Designing a nanobody against ribonuclease VapC

The target is ribonuclease VapC from Clostridia, possibly a single domain of the protein, and the binder is a nanobody.

Target sequence: MKIFVDTGAFYALIDRDDPYHLSARKCWSEILAGEDLLVLTNYIVSESYTLLRYRLSFQVAADFIDRLEASASRGRTLVVSGGKEYERRAREILLDFQEQDLSYTDGISLAVIEILHIPRVFSYDRHFSLAGVKVVPGRGQ

Starting nanobody: EVQLVESGGGVVQPGGSLRLSCVASRITSSSYYMAWYRQTPGNQRDWLATIFSDGESFYADSVKGRFTVSRDNAKNTVYLQMNSLRPEDTALYYCRDLWTGYWGQGTLVTVSS

This is the structural model for those sequences.
Amino acid sequence: MKIFVDTGAFYALIDRDDPYHLSARKCWSEILAGEDLLVLTNYIVSESYTLLRYRLSFQVAADFIDRLEASASRGRTLVVSGGKEYERRAREILLDFQEQDLSYTDGISLAVIEILHIPRVFSYDRHFSLAGVKVVPGRGQ
Amino acid sequence: EVQLVESGGGVVQPGGSLRLSCVASRITSSSYYMAWYRQTPGNQRDWLATIFSDGESFYADSVKGRFTVSRDNAKNTVYLQMNSLRPEDTALYYCRDLWTGYWGQGTLVTVSS
């Protein structure tokens, strides 16, 4: 099975002062204990590195990239590179939900979730409910 | 390449205790997320506990309060302290590096009078 992971989830995992930190680490432990393929986009890699670099440190941001590469080389993580198909679909999604405050990265994420039929998302961003998929952690986590 | 070697398994009476060890062959960052599992014949491996590099830990309800995971980063070793052992704890116990997916070879625990 596949699970999509966004920037907010990665940030919560790493910054011990994040209000979702303990919830994120518990959720991550459960996800990693299973056999799910982790899915994210190159836009999320870029966004996550930048946020970690800005708010924490170079070393933390560099370690994040190194961990992703190790996981991807073992087939545990799929980093989806943007392409014309995903970008075209993302633009349609952004237009269809123009009343929502979606970022371009959100549009790409929703397109990837749709096209790859991803059934679950690890995120704290309520916009992923627009995808009609299960968002984890659930209530009470 | 990371190799994980479990040890400390054996035969123990109900109510007894054992401490399992898992030694990683490398001392680097590949040990960020370590976990213990167990497997009985004919069943899939069951997750028991996870420990992060800073010592924060999470447990399956089935072992909470009886098992404690800990680590010594200087020795590249993770431990599972098992107390109040029951016959249903009889299994092959594995450690796993959750980030890379590497498994250890397992160590057998038998709880029997």

The site is mostly helical. It offers hydrophobic side chains such as W28, L32 and L68 among the arginines R25, R67, R74 and R76. Numbering is sequential along each chain and follows no antibody scheme. All structures and outcomes here are computed, and none is measured. The starting nanobody is the first lead.

1. What does F52W do in CDR2? Predicted binding is sharply reduced. The binder's F52 lies against the target's R25 and W28, while the tryptophan variant has no reliable placement. The larger ring may not fit that space.

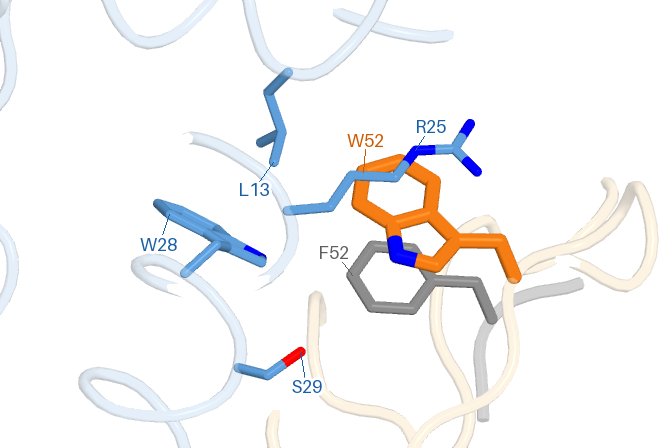
F52W near target L13, R25, W28 and S29, with the old side chain gray, the new one orange and target residues blue. The close-ups each come from a single predicted structure, whose polar contacts are dashed; the text counts only contacts that most of the models share.

2. How do F52Y and D54R in CDR2 fare with L98M in CDR3? They rank far worse, with no dependable pose. In the current lead, F52 meets target R25 and W28, D54 forms a salt bridge with R25, and L98 touches target L32. Arginine at 54 could repel R25, though any of the swaps may contribute.

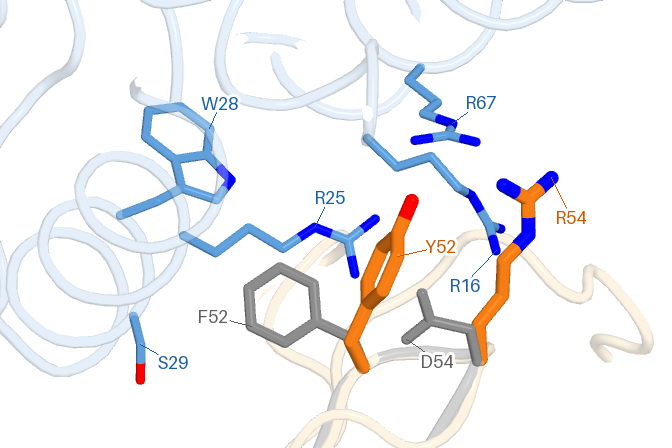
F52Y and D54R laid onto the earlier pose, near target R16, R25 and W28.

3. What about Y32M in CDR1 with R96M and W99L in CDR3? The set is expected to hurt, and its docking is uncertain. It removes the binder's Y32 hydrogen bond to target R67, the R96 salt bridge to target E35, and the W99 ring that spans target W28, L32, R67, L68 and S71. Leucine probably covers that patch poorly.

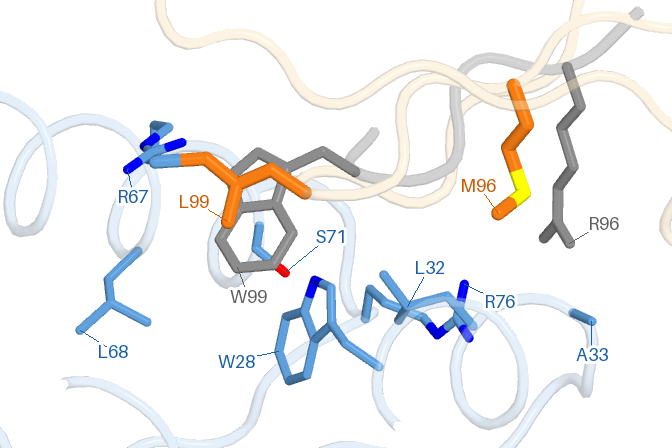
W99L and R96M near target W28, L32, R67, L68 and R76.

4. What follows from F52S in CDR2 with T100G and Y102R in CDR3? The variant underperforms badly in silico and finds no settled position. The binder's T100 only grazes target R74, but Y102 rests against it and hydrogen-bonds to it. Placing a positive charge there while removing the F52 ring from target R25 and W28 plausibly costs contact on both sides.

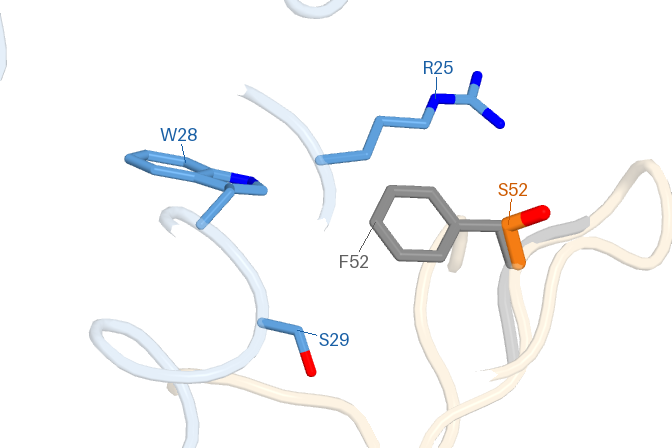
F52S laid onto the earlier pose, near target R25, W28 and S29.

5. How does S31N in CDR1 do alongside L98S and T100S in CDR3? Predicted binding is improved, and this becomes the current lead. The binder's N31 brushes target R67, where serine had no steady contact. S98 keeps leucine's contact with target L32 and its backbone bond to R76, while S100 trades a faint touch on target R74 for contact with A70. The binder's Y32 and W99 lose hydrogen bonds to R67, but W99 now reaches target F10 and F64. Smaller neighbors may let its ring sit deeper.

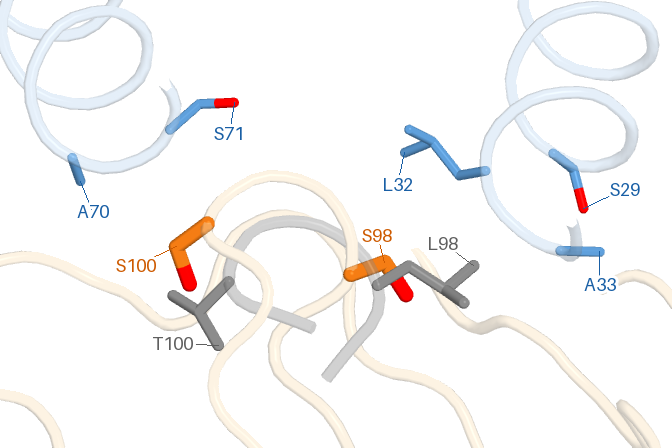
L98S and T100S near target L32, A33, A70 and S71.

6. What comes of D54Y in CDR2 with S98A in CDR3? The pair ranks much worse, without a trustworthy pose. Tyrosine cannot make the D54 salt bridge to target R25, and alanine lacks the hydroxyl of S98, which lies by target L32 and R76. Either loss could matter.

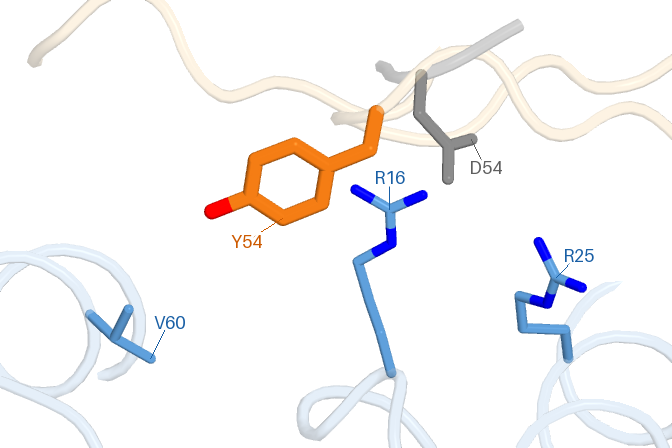
D54Y near target R16, R25 and V60.

7. What happens with S30D, F52E and W99Y, one in each CDR? They are expected to hurt greatly, and the model cannot place the variant reliably. The binder's S30 bonds to target R67 through its backbone. The likelier costs are losing the F52 ring beside target R25 and W28, and shrinking W99, which fills the pocket around target F10, F64 and L68.

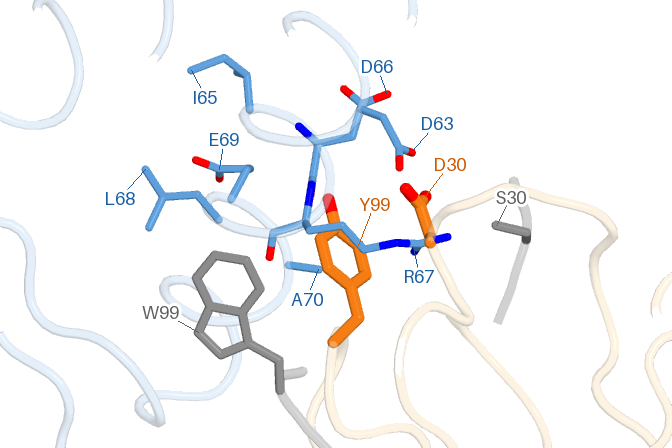
W99Y and S30D laid onto the earlier pose, near target D63, D66, R67 and L68.

8. How do S29H in CDR1, D54N in CDR2 and R96G in CDR3 perform? They outperform the current lead in silico and replace it. The binder's H29, like the serine before it, only skims target D63, and N54 holds target R25 by a hydrogen bond in place of a salt bridge. G96 gives up the salt bridge to target E35 but also removes a positive charge beside target R76. The binder's S98 gains hydrogen bonds to target L32 and R74, so relief of repulsion may help CDR3 settle.

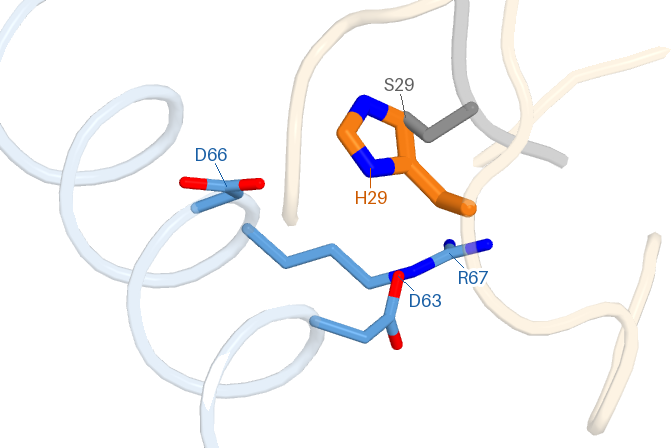
S29H near target D63, D66 and R67.

9. What is the effect of S30A and Y33K in CDR1 with S98T in CDR3? Predicted binding is greatly reduced, and no clear pose emerges. The binder's S30 has no steady contact, but Y33 lies against target W28 and L32, and S98 hydrogen-bonds to target L32, R74 and R76. Lysine may suit the hydrophobic patch poorly, and threonine's methyl may crowd those bonds.

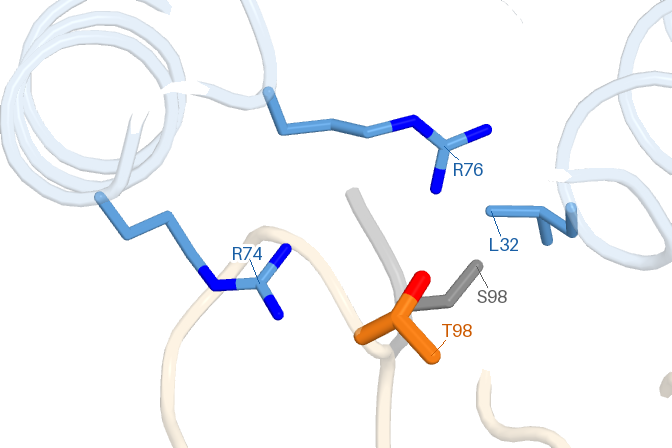
S98T laid onto the earlier pose, near target L32, R74 and R76.

10. Where do Y32R and Y33S in CDR1 with D97F in CDR3 rank? They rank far below the current lead, with docking unresolved. The binder loses Y32 against target I14 and R67, Y33 against target W28 and L32, and the D97 salt bridge to R67. Removing an acid and adding an arginine near R67 probably compounds the loss of the rings.

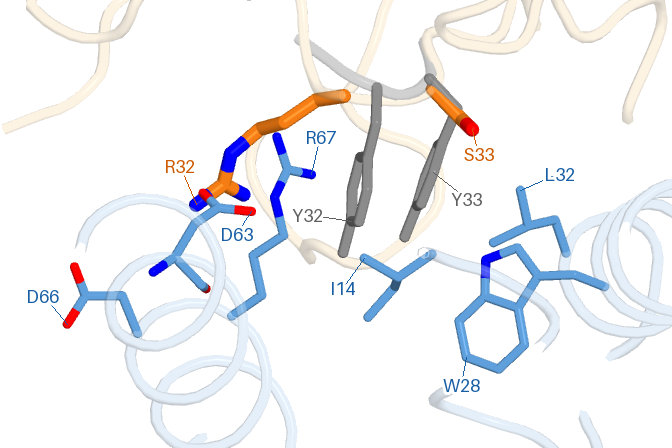
Y32R and Y33S laid onto the earlier pose, near target I14, W28, L32 and R67.

11. What about Y33E in CDR1 with S98R and S100T in CDR3? The variant underperforms by a wide margin in silico. The binder's E33 gains a salt bridge to target R67, R98 gains one to target E35, and T100 adds contact with target A70. However, the tyrosine no longer covers target W28 and L32, and R98 brings a like charge close to target R76. The new ion pairs apparently do not compensate.

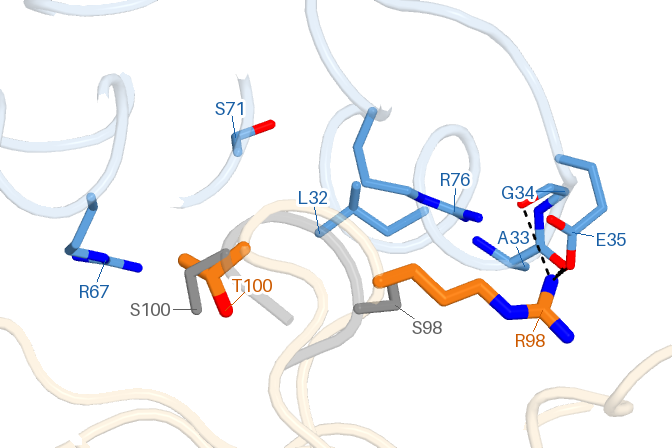
S98R and S100T near target L32, E35, R67 and R76.

12. What do F52L in CDR2 and G101A in CDR3 do together? They are expected to hurt considerably, leaving no credible pose. The binder's F52 now sits against target L13 and R25, and leucine lacks its flat aromatic face. G101 hardly meets target R74, but an added methyl could alter the loop's shape.

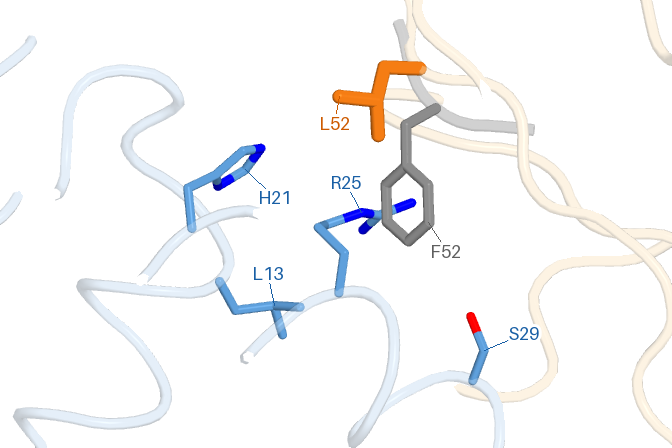
F52L near target L13, H21, R25 and S29.

13. How does F58T in CDR2 fare? It ranks better and becomes the current lead. The binder's phenylalanine lies across target R25, K26 and S29, whereas threonine hydrogen-bonds to S29. The binder's Y33 gains a backbone bond to target R67, W47 reaches target S29, and N54 moves from target R25 to R16. A small shift in the pose may explain the gain.

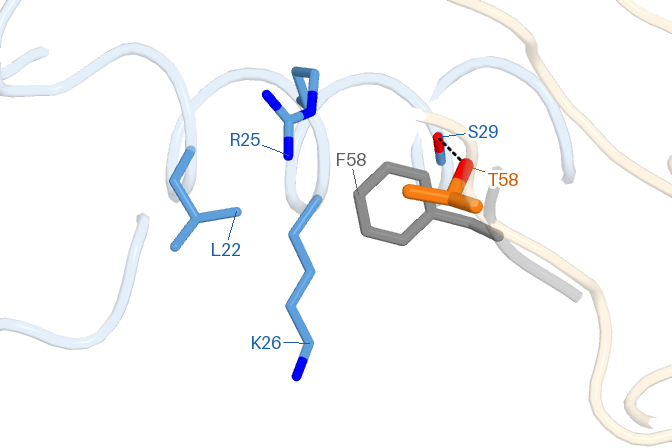
F58T near target L22, R25, K26 and S29.

14. What does G96R do in CDR3? Predicted binding is steeply reduced, and the placement becomes unreliable. Glycine makes no steady contact, while arginine in the starting design sits near both target E35 and R76. The starting design accommodates it, but the altered loop may leave less room or feel the repulsion from R76 more.

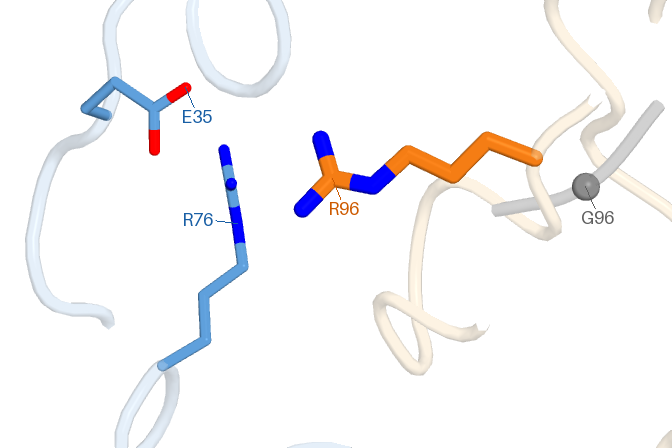
G96R near target E35 and R76.

15. What results from N54D with T58F in CDR2? The pair outperforms the current lead in silico and is kept. The binder's D54 leaves target R16 for a salt bridge with R25, and F58 trades threonine's hydrogen bond for broad contact with target L22, R25, K26 and S29. The binder's H29 also gains contacts with target A62 and D66. This variant differs from the lead of variant 8 only by N54D, which suggests that aspartate suits R25 better than asparagine does.

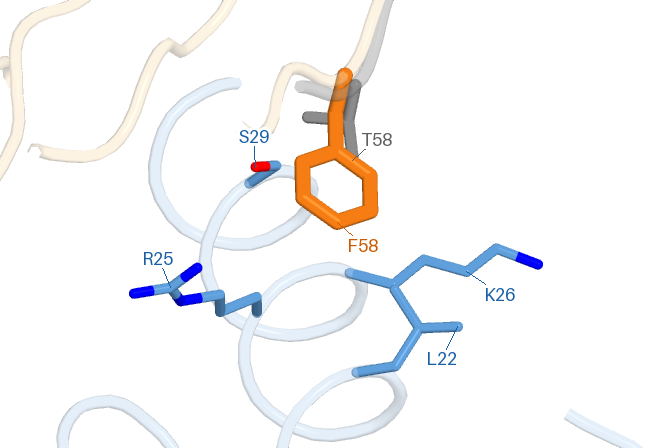
T58F near target L22, R25, K26 and S29.

That last variant is the best overall and ranks far better than the start, with a confidently predicted interface. It carries S29H, S31N, R96G, L98S and T100S.

Final nanobody: EVQLVESGGGVVQPGGSLRLSCVASRITHSNYYMAWYRQTPGNQRDWLATIFSDGESFYADSVKGRFTVSRDNAKNTVYLQMNSLRPEDTALYYCGDSWSGYWGQGTLVTVSS

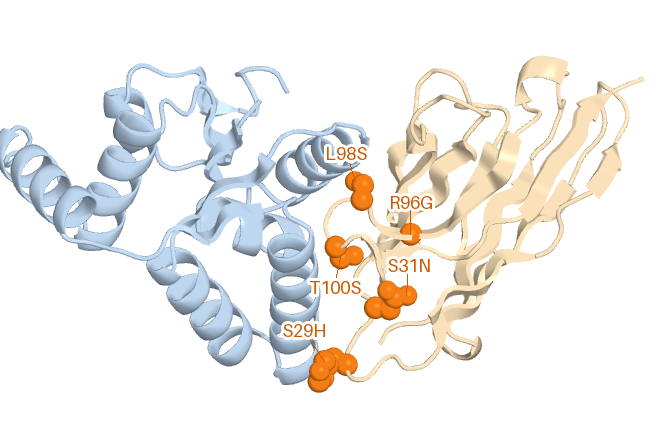
The final complex, with the target pale blue, the binder pale orange and side chains that differ from the start as orange spheres.

What does this target want from a binder? The predictions favor an aromatic core, with the binder's W99 among target F10, W28, F64 and L68, Y33 against target W28 and L32, and F52 against target L13 and R25. Every variant replacing one of these ranks worse, though only F52W is tested alone.

Around that core, they favor acids facing the target's arginines, with the binder's D54 and E56 at R25 and D97 at R67. The binder's H29, N31 and Y32 add hydrogen bonds to target D66, R67 and R25, respectively. Binder position 58 takes phenylalanine or threonine, depending on its surroundings.

In CDR3, the predictions favor small residues: glycine at 96, serine at 100, and serine at 98 for hydrogen bonds to target L32, R74 and R76. They disfavor giving up the core rings, enlarging F52, or adding positive charge near the target's arginines, even where it brings a new salt bridge.